Target, rRNA adenine N(6)-methyltransferase: MCFMVQREVADRLTAECGTRKYGRLTVNVAMTMQVEAVFDVPPTAFSPPPEVQSSMIYMQPKQLEEPDTVTAFAFSELVRLAFGNRRKTLKNSLAGLIDETNFLETGIDANLRAQNLSPENYMRLAHNSVLHNPRAREIFSNIR

Starting minibinder: QRVLPIVVFTKDPESDLDFLDRLRRALEEEGFRVVFVMEPASDGDPESVRRAAEVYQEALRLYR

Here is the predicted structure of the unmutated complex.
Amino acid sequence: MCFMVQREVADRLTAECGTRKYGRLTVNVAMTMQVEAVFDVPPTAFSPPPEVQSSMIYMQPKQLEEPDTVTAFAFSELVRLAFGNRRKTLKNSLAGLIDETNFLETGIDANLRAQNLSPENYMRLAHNSVLHNPRAREIFSNIR
Amino acid sequence: QRVLPIVVFTKDPESDLDFLDRLRRALEEEGFRVVFVMEPASDGDPESVRRAAEVYQEALRLYR
Repeated sequence: MCFMVQREVADRLTAECGTRKYGRLTVNVAMTMQVEAVFDVPPTAFSPPPEVQSSMIYMQPKQLEEPDTVTAFAFSELVRLAFGNRRKTLKNSLAGLIDETNFLETGIDANLRAQNLSPENYMRLAHNSVLHNPRAREIFSNIR
Repeated sequence: QRVLPIVVFTKDPESDLDFLDRLRRALEEEGFRVVFVMEPASDGDPESVRRAAEVYQEALRLYR
């Protein structure tokens, strides 16, 4: 499927890890969707020129098995917490859900910030948190 | 809540509803109210892109 969207939204959807536009939206869609930038729509394609620029993007479903409901919820909550304060390290932003053991088992640097962790590694943290703590299923089910 | 129009080029819009619902939910978490405008699939030819740009701009004006 092709989409015409606001350029700012397209930039967030297609952002690379470590960049300014890489955020919660970027990570949340990356596990279920392939997203590719196609082109920016030139202002001359409009009459009159728009106040907000747009871009064409390509999106399609990923051919991956979805995580179970508890792991999917854990992923969403970890991403929400991490991007809730981009200035904090993951160690500090995730302190209520992720501890030193989880970081050690996944090999993820706890001193990274939210924008420096790939979507795949957010999923690895989520999976590890659920596997390492069987009570996590109850906790994450009750948060929603 | 910011209104976000999105022009969707698809061959079969009913088969895409689950995907579009998932996309809408992700954007709503960012504070957008999403409005999908459905258009026939195209090869990305210049005429189809131009028509989509007109539809997009019209949606922006309508939902301001």

All structures and binding outcomes here are computed predictions, not measurements.

What does V49T do to binding?

Result: Predicted binding is essentially unchanged, so the starting sequence remains the working design. In the binder's second helix, Val49 only grazes target Met4 and Phe39, while the similarly sized threonine rests against Phe39.

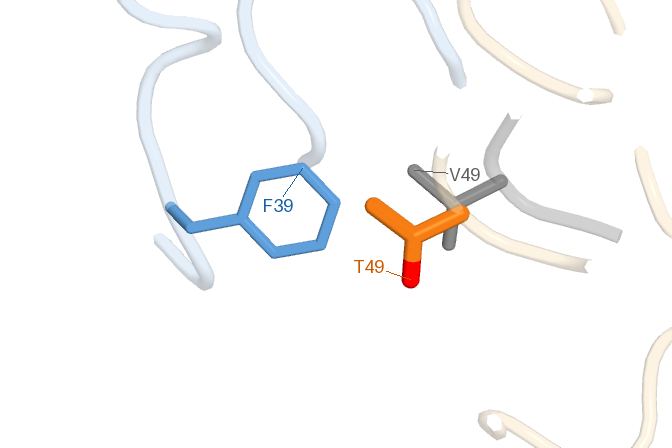
V49T beside target Phe39, with the old side chain gray, the new one orange and the target residue blue. These views use one predicted model apiece and draw its polar contacts as dashes; the discussion ignores those that don't recur across predictions.

What's the verdict on I6Y+V7F+R22H?

Result: Unfavourable, with far weaker predicted binding. In the working design's first strand, Ile6 touches target Phe3 and Val5, and Val7 pairs backbones with target Met4. Arg22, in its first helix, forms a salt bridge with target Glu66. The variant cannot be placed reliably; two adjacent aromatics may crowd the paired strands, but no substitution is isolated.

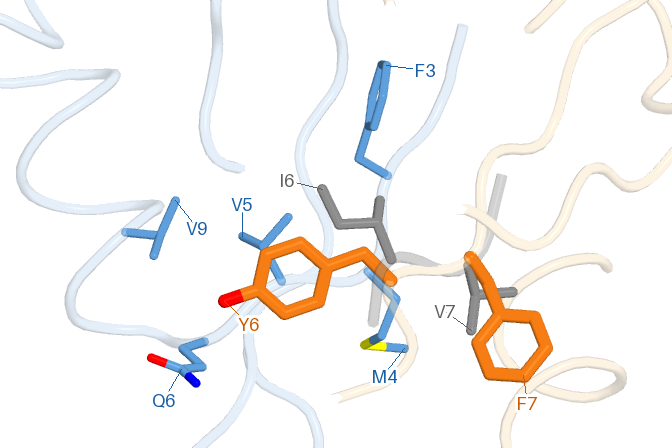
I6Y+V7F with target Phe3, Met4, Val5, Gln6 and Val9.

In what direction, if any, would F9V+L23I+E30F move binding?

Result: Upward, by prediction, and this becomes the working design. On the first strand, binder Val9 keeps the backbone hydrogen bond to target Cys2 but gives up phenylalanine's contact with Met56. In the first helix, Ile23 meets target Phe3, Met33 and Met59, as leucine did. Phe30 trades glutamate's salt bridge with target Arg12 for packing across Arg24, Leu25 and Asn28. That broader cover may help, though the three substitutions share the credit.

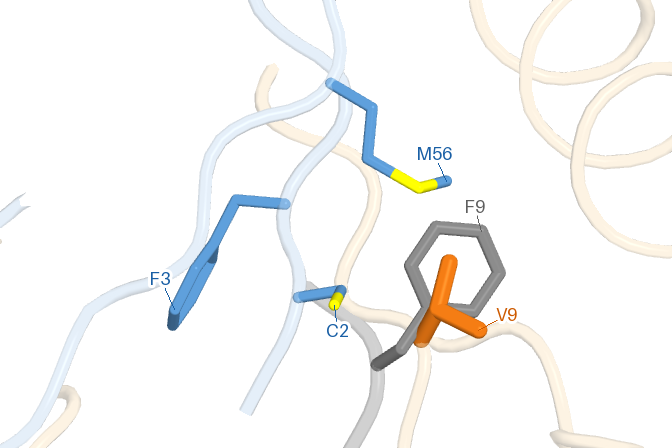
F9V with target Cys2, Phe3 and Met56.

Should V7W+R50M+A53S go into the affinity-maturation round?

Result: No; it is predicted to undermine binding severely. Binder Trp7 keeps target Met4 and also reaches Met56. In the second helix, Met50 loses arginine's hydrogen bond to the backbone of target Ala45, and Ser53 retains target Phe46 but not Val41. Either those losses or the bulky tryptophan could be responsible.

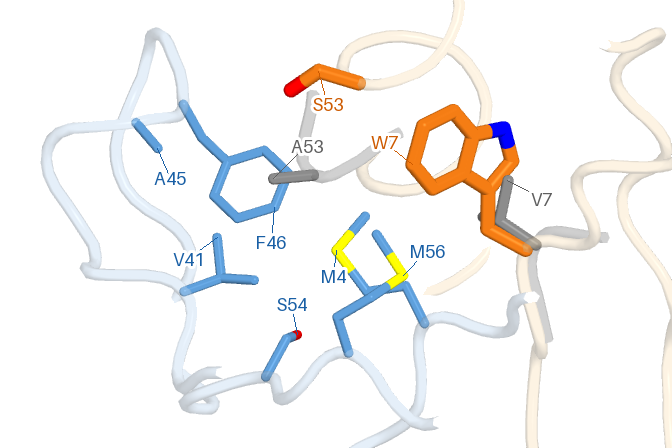
V7W+A53S with target Met4, Val41, Ala45, Phe46, Ser54 and Met56.

How does I23S+F32L+A52D affect binding?

Result: It greatly impairs predicted binding, leaving no dependable model of the complex. All three binder positions had made nonpolar contacts: Ile23 with target Phe3, Met33 and Met59, second-strand Phe32 with target Val9, and second-helix Ala52 with target Met4. Burying serine or aspartate there is probably costly, since both must shed water.

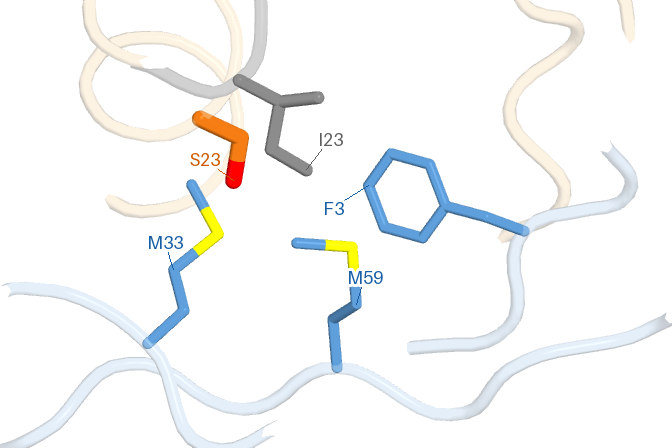
I23S with target Phe3, Met33 and Met59.

What's the verdict on I23H?

Result: Unfavourable: computed binding is much weaker, and the bound position is uncertain. Replacing binder Ile23 alone is enough for this, suggesting that a polar ring fits poorly against the oily side chains of target Phe3, Met33 and Met59.

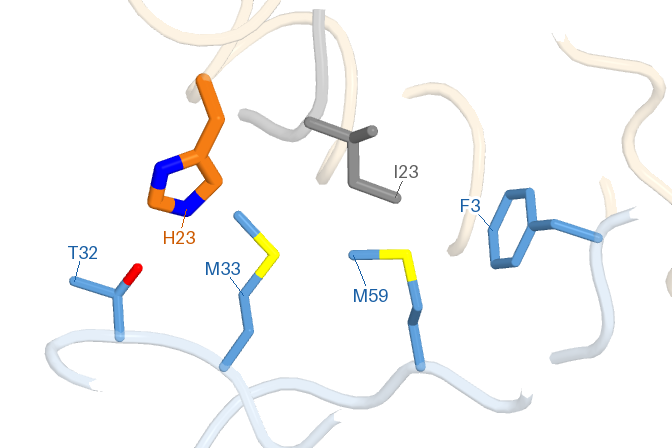
I23H, overlaid on the working design's pose, with target Phe3, Thr32, Met33 and Met59.

Which way, if at all, would I6F move binding?

Result: Predicted binding stays put, and Ile6 is retained. Binder Phe6 touches the same target residues, Phe3 and Val5. Elsewhere, binder Phe36 picks up target Phe3 while binder Phe32 leaves target Val9. There seems to be room for a ring at position 6, but no net benefit.

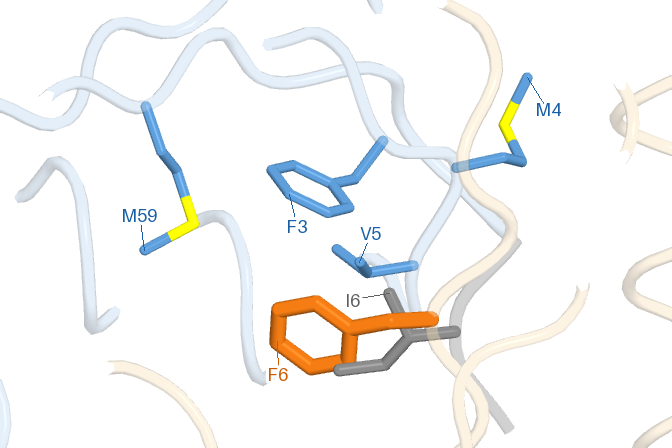
I6F with target Phe3, Met4, Val5 and Met59.

Does L4E belong in the affinity-maturation round?

Result: Optional; modelled binding seems unaffected, and Leu4 stays. This first-strand position swaps packing against target Val9 for a hydrogen bond to the backbone of target Gln6, while binder Arg2 loses its own bond to Gln6. The gains and losses may cancel.

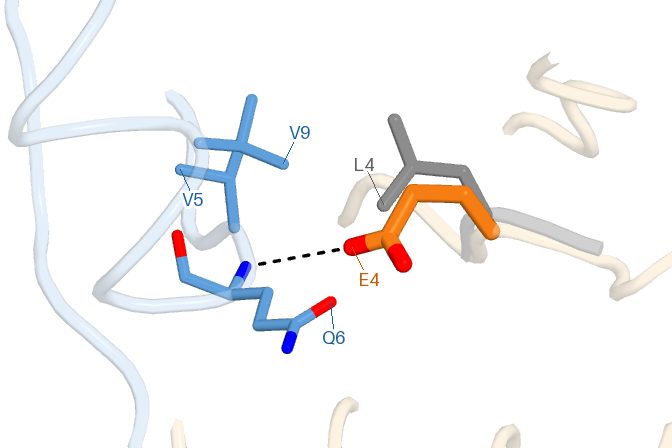
L4E with target Val5, Gln6 and Val9.

What does V8A+F19D+F30E do to binding?

Result: It sharply impairs predicted binding. Shortening binder Val8, on the first strand, loses target Met1 while keeping Phe3. In the first helix, Asp19 holds target Met33 and Pro61 but lacks phenylalanine's reach to Met59 and Gln60. Glu30 regains the salt bridge to target Arg12 and leaves Arg24 and Asn28. Thinner nonpolar packing is a plausible cause, though this variant cannot show which loss matters.

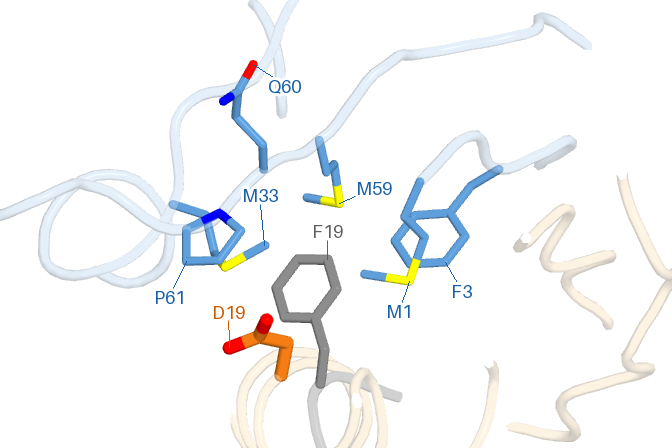
F19D with target Met1, Phe3, Met33, Met59, Gln60 and Pro61.

What's the verdict on I23V?

Result: Neutral. Expected binding is about the same, and the working design keeps Ile23. The shorter valine loses target Phe3 but still meets Met33 and Met59, and binder Arg22 gains a hydrogen bond to the backbone of target Thr32. Set beside histidine, this suggests that aliphatic character matters more here than exact length.

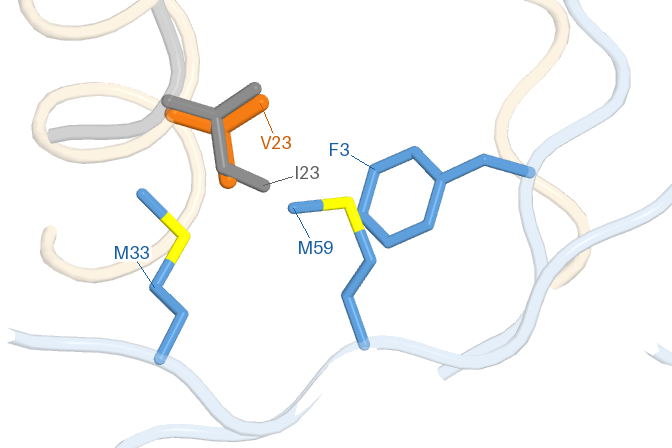
I23V with target Phe3, Met33 and Met59.

In what direction, if any, would V7L move binding?

Result: In neither, by prediction, so Val7 stays. Leucine preserves both the backbone hydrogen bond and the packing with target Met4. Nearby contacts reshuffle, with binder Ala53 taking over from Ala52 against that methionine, so a modest increase in size appears to be absorbed.

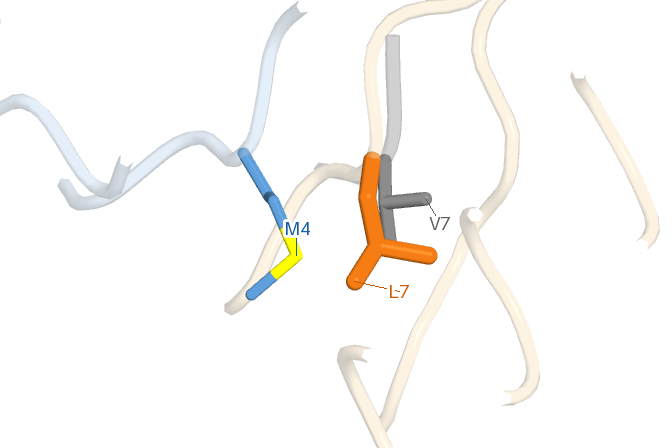
V7L with target Met4.

Should V9W go into the affinity-maturation round?

Result: No; it is expected to weaken binding greatly. Like valine, binder Trp9 bonds to the backbone of target Cys2, and it adds contacts with Phe3, Met4 and Met56. However, binder Val49 and Ala52 lose target Met56 and Met4, respectively. The large ring may intrude on the second helix's packing, so touching more of the target need not help.

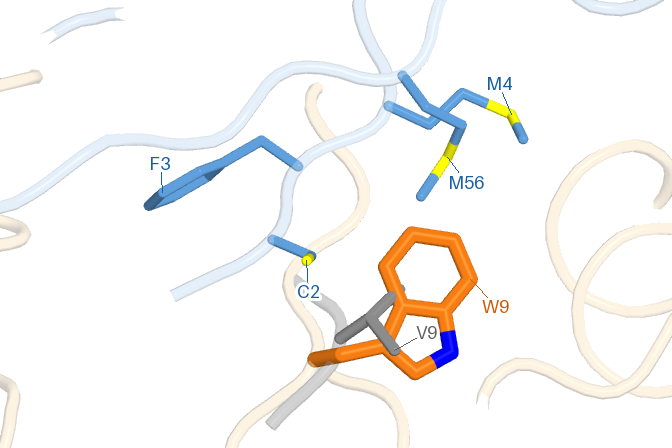
V9W with target Cys2, Phe3, Met4 and Met56.

How does R2K+F32L+A52E affect binding?

Result: It impairs predicted binding heavily, and no trustworthy bound arrangement emerges. In the working design, first-strand Arg2 hydrogen-bonds to target Gln6, Phe32 touches target Val9, and Ala52 lies against target Met4. A charge beside that methionine is again suspect, but both variants with an acid at position 52 also carry F32L.

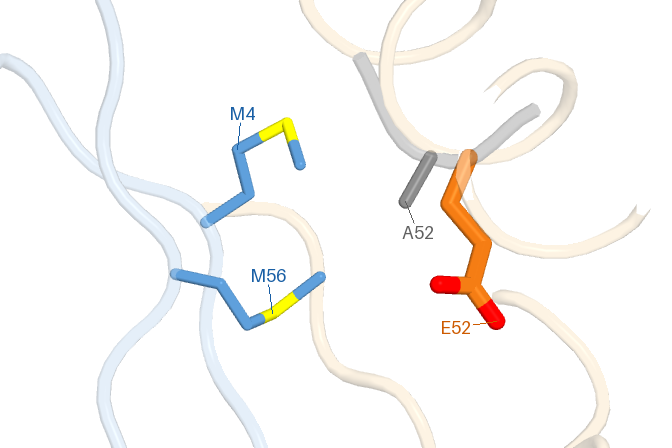
A52E with target Met4 and Met56.

What's the verdict on V8A+F19Y+E29W?

Result: Unfavourable, with far weaker modelled binding and no reliable placement. Alanine trims binder Val8 where it meets target Met1 and Phe3. Tyrosine adds a hydroxyl where binder Phe19 meets target Met33, Met59, Gln60 and Pro61. Glu29, in the binder's first helix, had no stable contact to lose. The three effects cannot be separated.

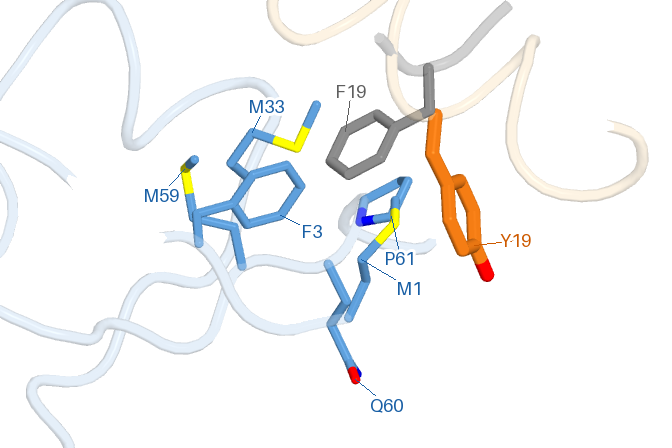
F19Y with target Met1, Phe3, Met33, Met59, Gln60 and Pro61.

Which way, if at all, would F19D+F30E+E54R move binding?

Result: Predicted binding holds roughly level, and the working design stands. Binder Asp19 keeps only target Met33, and second-helix Arg54 loses glutamate's contact with target Phe46. Binder Glu30 and Glu29 form salt bridges with target Arg12 and Arg24, perhaps compensating. Since F19D+F30E fares far worse alongside V8A, Val8 looks important, although a rescue by E54R is also possible.

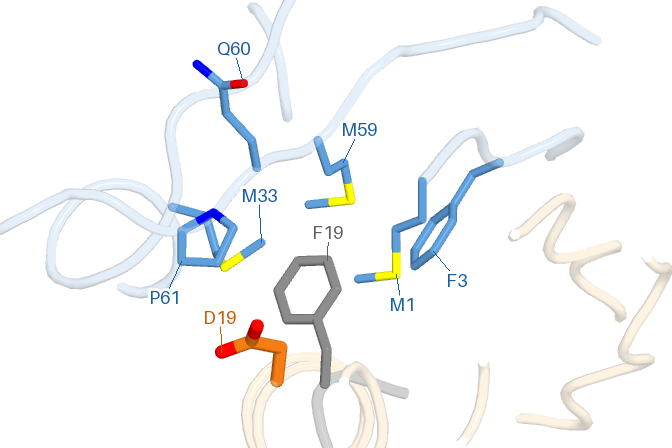
F19D with target Met1, Phe3, Met33, Met59, Gln60 and Pro61.

Should L60E go into the affinity-maturation round?

Result: Yes; it is predicted to boost binding and joins the working design. Near the end of the binder's second helix, Glu60 rests against target Val52 just as leucine did, so the contacts do not explain the gain.

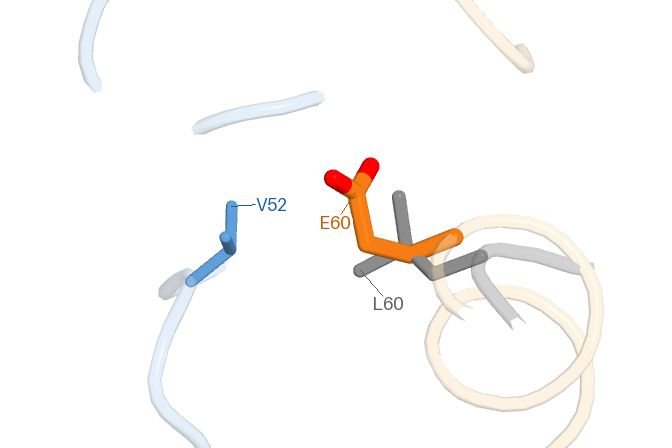
L60E with target Val52.

The best design overall carries F9V+L23I+E30F+L60E: QRVLPIVVVTKDPESDLDFLDRIRRALEEFGFRVVFVMEPASDGDPESVRRAAEVYQEAERLYR

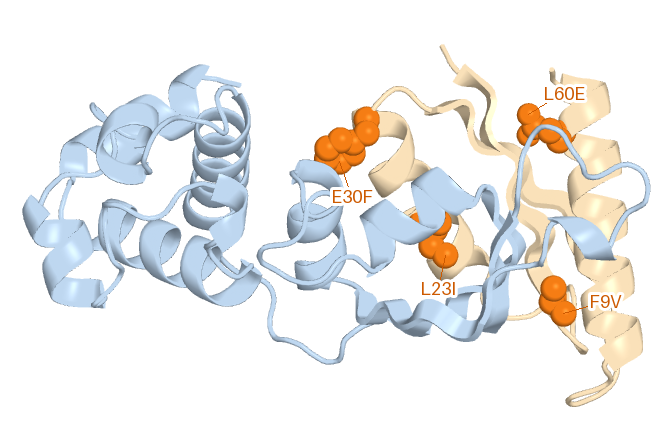
The final complex, with the target pale blue, the binder pale orange and the side chains of F9V+L23I+E30F+L60E as orange spheres.

What does this target want from a binder?

The predictions favour a strand whose positions 7 and 9 pair backbones with target Met4 and Cys2, flanked by helices that cover nonpolar surface. On that strand, they accept isoleucine or phenylalanine at 6 and valine or leucine at 7, and the best design has valine at 8 and 9.

In the first helix, they favour an aliphatic residue at 23, facing target Phe3, Met33 and Met59. Phenylalanines at 19 and 30 extend the packing, though a variant with acids at both does about as well. In the second helix, the best design sets small Ala52 and Ala53 against target Met4, Val41 and Phe46. Its Tyr56 covers target Met4 to Gln6, its Gln57 bonds to the backbone of target Val52, and glutamate is preferred to leucine at 60.

The clearest things to avoid are tryptophan at binder position 9 and histidine at 23, each predicted to be very damaging alone. Aromatics at 7, alanine at 8, serine at 23, leucine at 32 and acids at 52 also warrant caution, but the evidence against them comes only from combined substitutions.